# Reading an interface: a minibinder for a YjaA family protein

The target is a YjaA family stress response protein from Phytobacter ursingii, or possibly one domain of it.

Target sequence: MTVLYVQLYQNRMVVRNLTTRQQASGNHVFSNQRIIIANFFEAEGFLAHLIQQVAPRTFMHFIPWVGRLDILTHALEMNEGGLSAVEERAILEMTFGASHGKCQYPKVIDSETLLSDEEVLATLRGWNETAPHEQKPARGTKIIS

Starting binder, 79 residues: QTDAELEVIEGFAVVRQQEQKSEYRFKVLGGISKAEYEAELQKYRKKMGEIYQSYVANEKLKPASEKIEAMYLRRLALL

All structures and binding effects here are computed, and only experiments could confirm them.

The starting binder meets the target with two helices. From the first, Glu5, Val8 and Ile9 gather around target Val86, Phe12 lies against target Arg89, Ala90 and Glu93, and Arg16 forms a salt bridge with target Glu93. From the second, Tyr52 rests among hydrophobic target side chains, Gln53 hydrogen-bonds to the backbone of target Ala38 and Phe40, and Arg45 pairs with target Glu44.

Every change is made in the binder, and each design is compared with the best so far, called the baseline.

## 1. Positions 5 and 45

With phenylalanine in place of Glu5 and serine in place of Arg45, predicted affinity falls. In the baseline, Glu5 leans on target Val86, while Arg45 reaches target Glu44 and the backbone of Glu93. The model cannot place the new binder reliably, and either change could be responsible. Neither is kept.

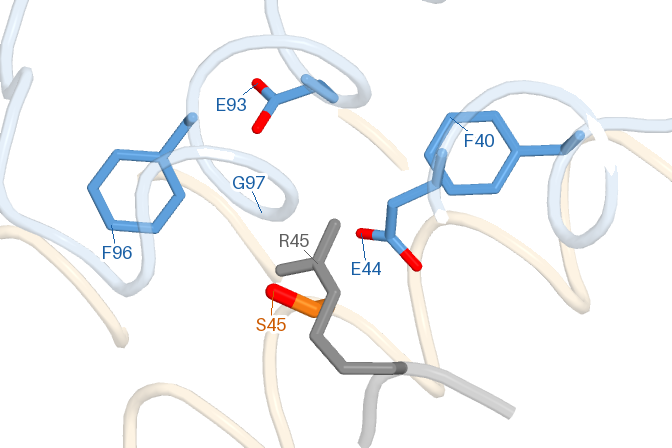
Serine in place of Arg45 near target Glu44 and Glu93, with the old side chain gray, the new one orange and target residues blue. Only one of the repeated predictions is pictured each time, with dashes for its possible hydrogen bonds; the discussion ignores those that don't recur across predictions.

## 2. Positions 9 and 68

Leucine in place of Ile9 and valine in place of Ile68 leave predicted affinity about level. Leu9 keeps the contacts with target Ala85 and Val86 and adds Arg89, and Val68 grazes target Gly81. Meanwhile, binder Phe12 loses touch with target Glu93. These conservative swaps seem to trade small gains for a small loss, and the baseline stands.

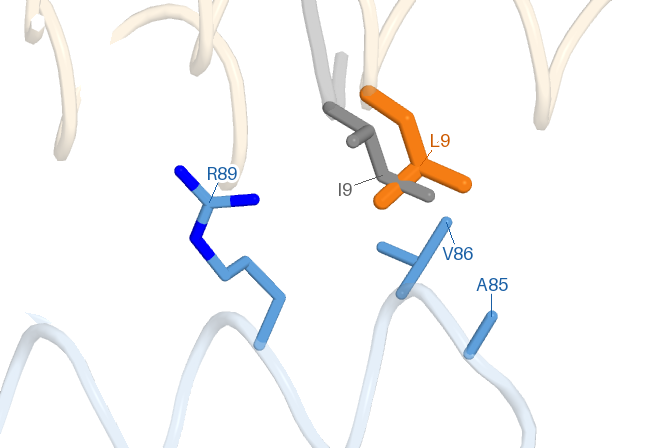
Leucine in place of Ile9, with target Ala85, Val86 and Arg89.

## 3. Positions 12 and 45

Given methionine in place of Phe12 and lysine in place of Arg45, the binder is less likely to bind, by the model. No dependable complex emerges. Methionine lacks the flat ring that lay along the target helix at Arg89 to Glu93, and lysine keeps arginine's charge but offers fewer hydrogen bonds. Either might matter, and both are dropped.

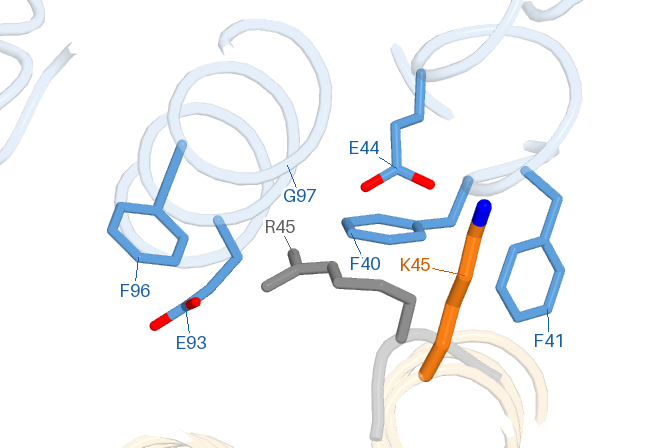
Lysine in place of Arg45, with target Phe40, Glu44 and Glu93.

## 4. Positions 13 and 59

This design has proline in place of Ala13 and aspartate in place of Glu59, and it scores far below the baseline. The original residues only brush target Arg89 and Arg34, respectively, and the new binder's placement is uncertain. Proline lacks a backbone NH and may disrupt the first helix, although the shorter acid at 59 could contribute.

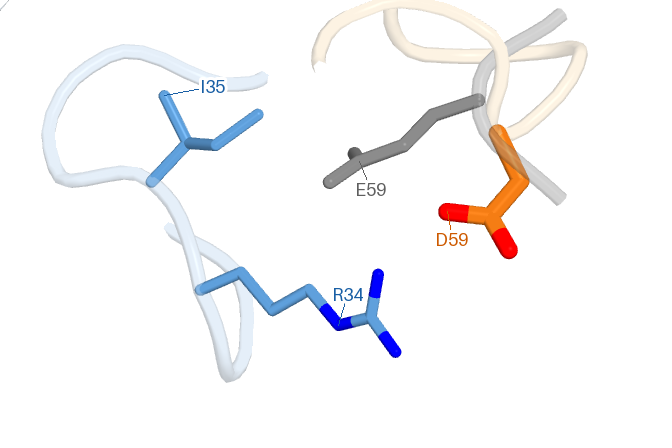
Aspartate in place of Glu59, with target Arg34 and Ile35.

## 5. Position 52

Arginine in place of Tyr52 makes predicted affinity fall sharply. Tyrosine suits this site in two ways: its ring nestles among target Ile37, Phe40, Val86 and Ala90, and it hydrogen-bonds to the backbone of Ile37. Arginine would bring a charge into that greasy patch, which plausibly explains why the model finds no convincing fit. Tyr52 stays.

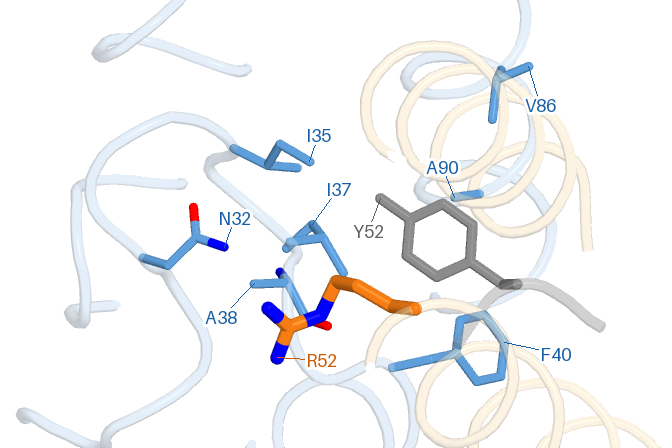
Arginine in place of Tyr52, overlaid on the earlier pose, with target Ile37, Phe40, Val86 and Ala90.

## 6. Positions 49 and 55

With proline in place of Gly49 and leucine in place of Tyr55, the design is much less likely to bind, by the model. Gly49 sits just against target Phe40 and Phe41, and Tyr55 covers target Val86. No trustworthy new arrangement appears. Proline could bend the second helix or crowd the target's rings, but the lost tyrosine may also count.

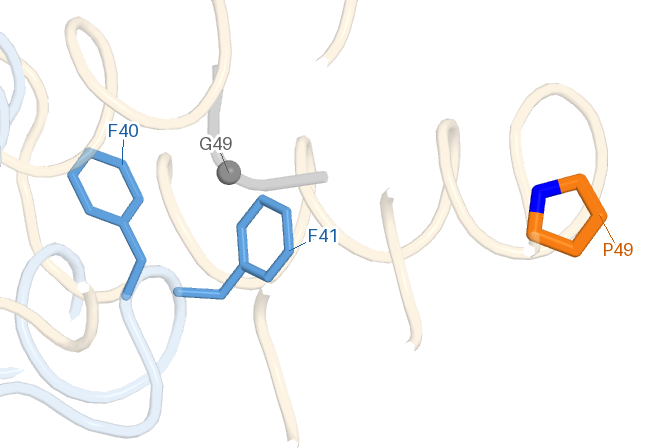
Proline in place of Gly49, overlaid on the earlier pose, with target Phe40 and Phe41.

## 7. Position 75

Histidine in place of Arg75 scores about the same as the baseline. Neither side chain, on the third helix, holds a lasting contact with the target. The binder settles a little differently, but there is no interaction here to gain or lose, and arginine is retained.

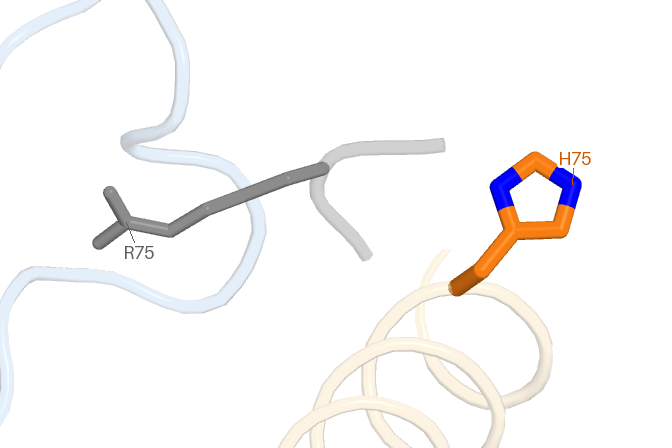
Histidine in place of Arg75, with the old binder overlaid on the new pose and no target residue near enough to draw.

## 8. Position 75 again

Leucine in place of Arg75 makes no real difference to predicted affinity. The binder again repositions, and leucine also stays clear of the target. Charged, polar and hydrophobic residues all fare alike, suggesting a tolerant position in this baseline, which is unchanged.

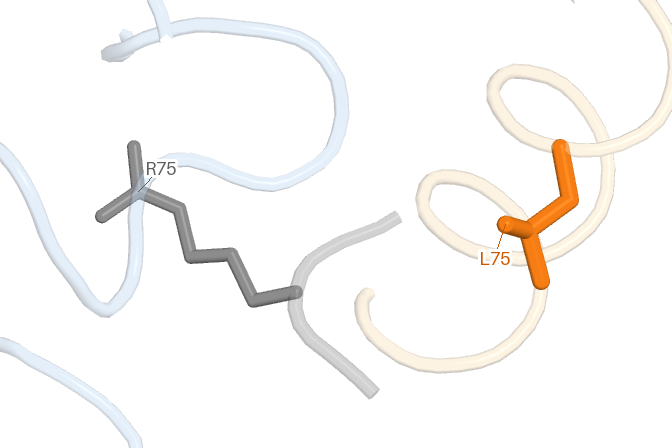
Leucine in place of Arg75, with the old binder overlaid on the new pose and no target residue in range.

## 9. Position 45

Predicted affinity falls with glutamine in place of Arg45. Glutamine can form hydrogen bonds but cannot replace the salt bridge to target Glu44, and the model no longer settles on a binding arrangement. Because the change comes alone, it suggests that this baseline draws real support from Arg45.

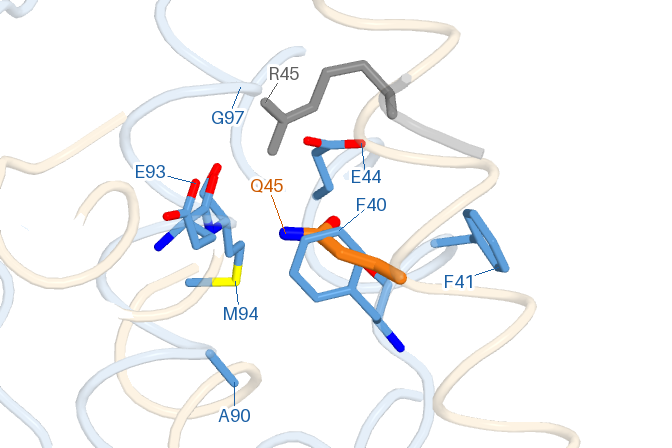
Glutamine in place of Arg45, overlaid on the earlier pose, with target Phe40, Glu44 and Glu93.

## 10. Positions 45 and 59

Lysine in place of Arg45, together with lysine in place of Glu59, scores below the baseline. The docking is too uncertain to read new contacts. Lys45 may not reproduce arginine's hold on target Glu44 and Glu93, while Lys59 would bring a positive charge toward target Arg34. Their effects cannot be separated, and neither is adopted.

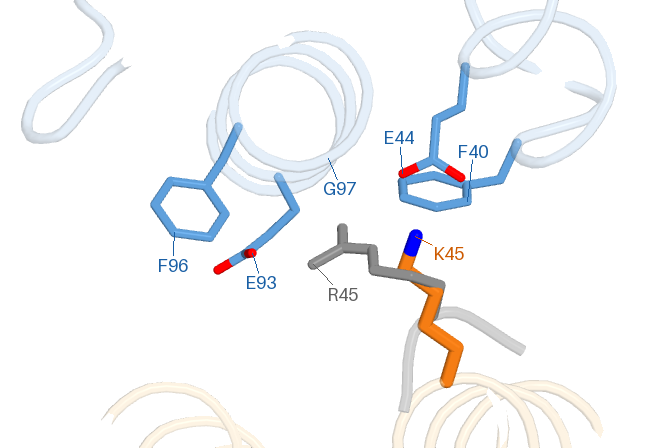
Lysine in place of Arg45, overlaid on the earlier pose, with target Glu44, Glu93 and Phe96.

## 11. Position 13

With aspartate in place of Ala13, predicted affinity rises. Where alanine only skimmed target Arg89, aspartate forms a salt bridge with it. The binder moves, and its Arg16 gives up contact with target Phe96, but the new charge pair apparently outweighs that loss. This design becomes the baseline.

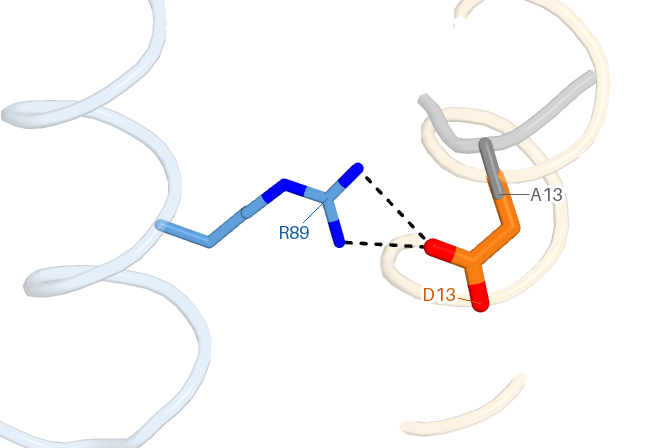
Aspartate in place of Ala13, with target Arg89.

## 12. Positions 9 and 27

Leucine in place of Ile9 and arginine in place of Lys27 make the design more likely to bind, by the model. Leu9 touches target Ala85, Val86 and Arg89, as isoleucine does in this baseline. Arg27 just reaches target Pro64, where lysine had no regular partner.

The binder also resettles. Its Arg45 regains a hydrogen bond to the backbone of target Glu93, its Val56 and Ala64 meet target Ile35 and Arg34, respectively, and its Arg16 moves away from the repelling charge of target Arg89. The gain may come from this overall fit, and neither change can take sole credit. Both carry forward.

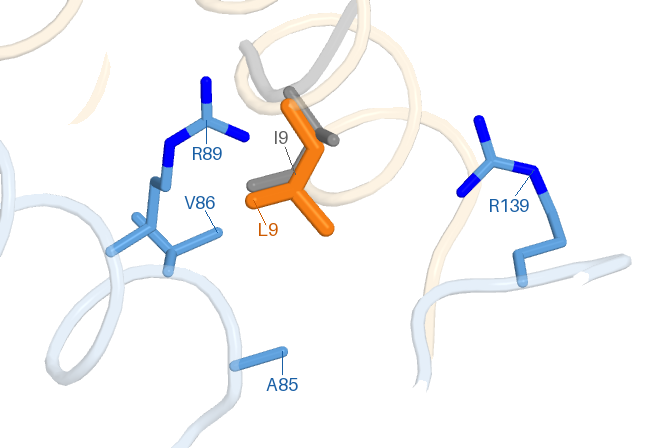
Leucine in place of Ile9, with target Ala85, Val86, Arg89 and Arg139.

## 13. Position 6

Methionine in place of Leu6 leaves the design about as likely to bind, by the model. Neither residue consistently engages the target. As the binder adjusts, its Arg74 forms a salt bridge with target Glu80, but its Arg16 again approaches target Arg89. These effects may cancel, and Leu6 stays.

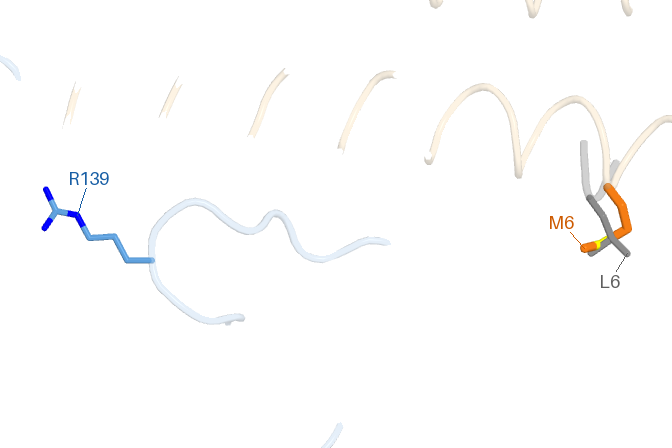
Methionine in place of Leu6, with target Arg139.

## 14. Position 49

Glutamate in place of Gly49 scores far below the baseline. Glycine, with no side chain, lets the helix pass close to target Phe40 and Phe41. Glutamate adds bulk and charge there, and no credible complex results. Taken with the earlier proline design, this suggests there is little room at position 49.

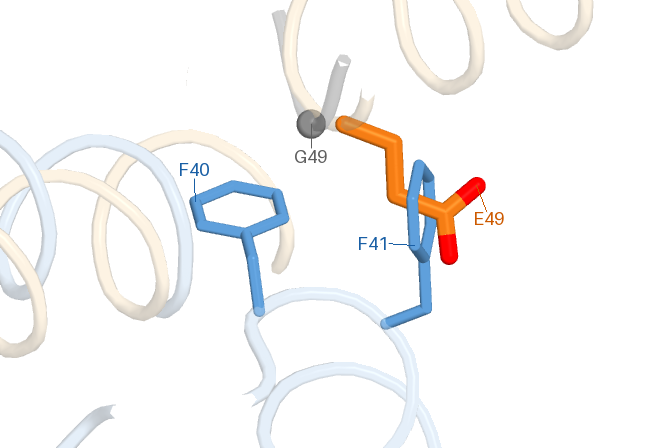
Glutamate in place of Gly49, overlaid on the earlier pose, with target Phe40 and Phe41.

## 15. Position 71

With leucine in place of Met71, predicted affinity falls. Both side chains rest against target Glu80, so the local contact does not explain it. Farther off, binder Arg45 loses its hydrogen bond to the backbone of target Glu93, and binder Glu59 loses a salt bridge with target Arg34. Branched leucine may subtly alter how the helices sit. Methionine is retained.

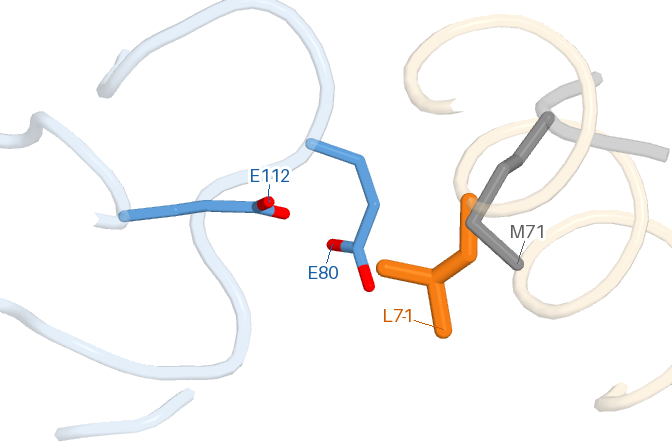
Leucine in place of Met71, with target Glu80 and Glu112.

## 16. Position 45 again

Serine in place of Arg45, this time alone, scores above the baseline. Arginine had salt bridges to target Glu44 and Glu93 and a hydrogen bond to the Glu93 backbone. Serine simply hydrogen-bonds to Glu44. The binder reseats, and its Glu23 now touches and hydrogen-bonds to target Gln104, although its Glu59 loses the bridge to target Arg34 and its Arg16 nears target Arg89.

A short side chain may permit this new seating. Serine's earlier loss came with Phe5 and on a different baseline, so its value probably depends on context. Ser45 carries forward.

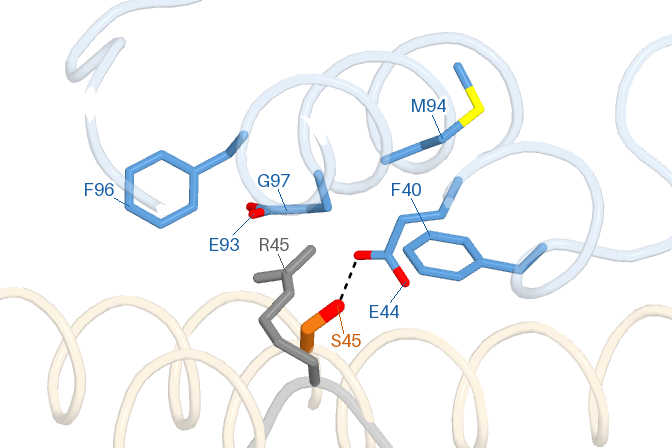
Serine in place of Arg45, with target Phe40, Glu44, Glu93 and Gly97.

## 17. Position 20

Glutamate in place of Gln20 brings a steep fall in predicted affinity. Neither residue keeps a direct hold on the target, yet the binder shifts and its Glu23 parts from target Gln104. An extra negative charge near binder Glu19 and Glu23 may disturb this stretch of helix, though that is only an inference. Gln20 stays.

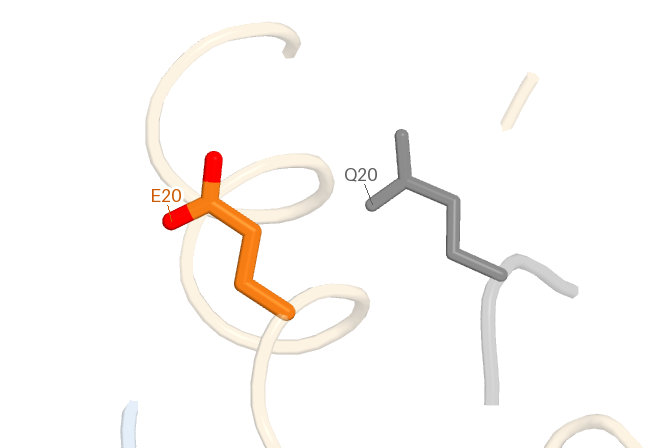
Glutamate in place of Gln20, with the old binder overlaid on the new pose and no target residue close enough to show.

## 18. Position 41

With histidine in place of Leu41, the design is far less likely to bind, by the model. Histidine keeps leucine's contacts with target Phe96 and His100 and adds a hydrogen bond to the backbone of target Gly97. However, binder Glu23 no longer lies against target Gln104, and binder Arg27 and Glu59 lose hydrogen bonds to target Pro64 and Arg34, respectively. A rigid polar ring may fit this spot less well than leucine, and the change is dropped.

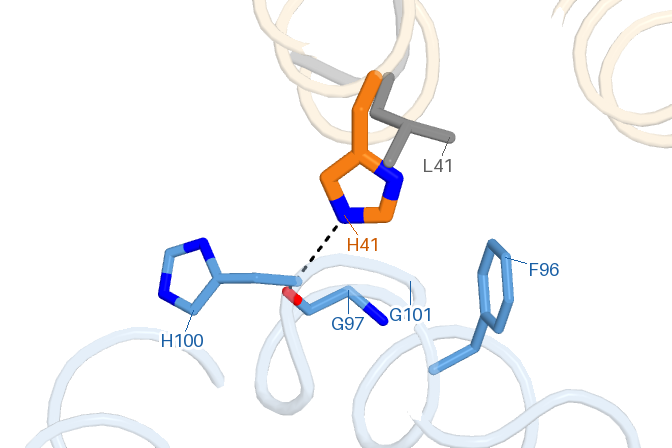
Histidine in place of Leu41, with target Phe96, Gly97 and His100.

## The final design

Design 16 is the best overall, carrying Leu9, Asp13, Arg27 and Ser45. Its predicted affinity is far above that of the start, and the model is confident in its interface.

Final sequence: QTDAELEVLEGFDVVRQQEQKSEYRFRVLGGISKAEYEAELQKYSKKMGEIYQSYVANEKLKPASEKIEAMYLRRLALL

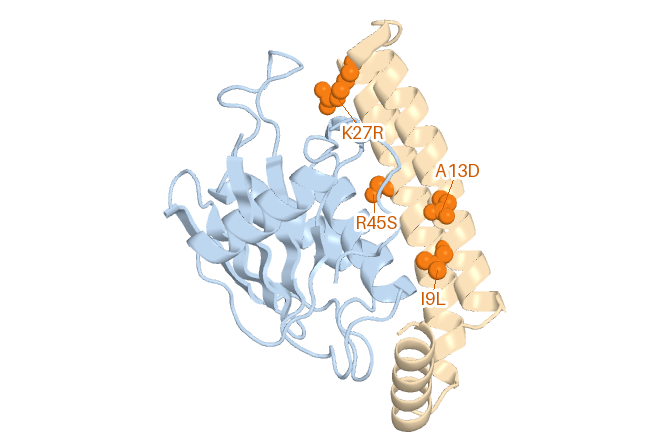
The final complex, with the target pale blue, the binder pale orange and side chains that differ from the start as orange spheres.

## What this target wants

The predictions favor a hydrophobic center: binder Val8, Leu9, Phe12, Met48, Tyr52 and Tyr55 covering the target surface around Phe40, Val86 and Ala90. Position 52 suits an aromatic ring that can also hydrogen-bond, position 49 suits glycine, and position 41 suits leucine beside target Phe96.

Around that center, they favor matched polar partners: binder Asp13 for target Arg89, binder Arg16 for target Glu93, binder Gln53 and Arg27 for the target's backbone, and binder Glu23 for target Gln104. In the final setting, a small serine at 45 is preferred to arginine, despite the salt bridges given up.

They disfavor charge or bulk at 49, arginine at 52, glutamate at 20, histidine at 41, leucine at 71 and probably proline within the contacting helices. A new local bond appears worthwhile only when the rest of the interface still fits.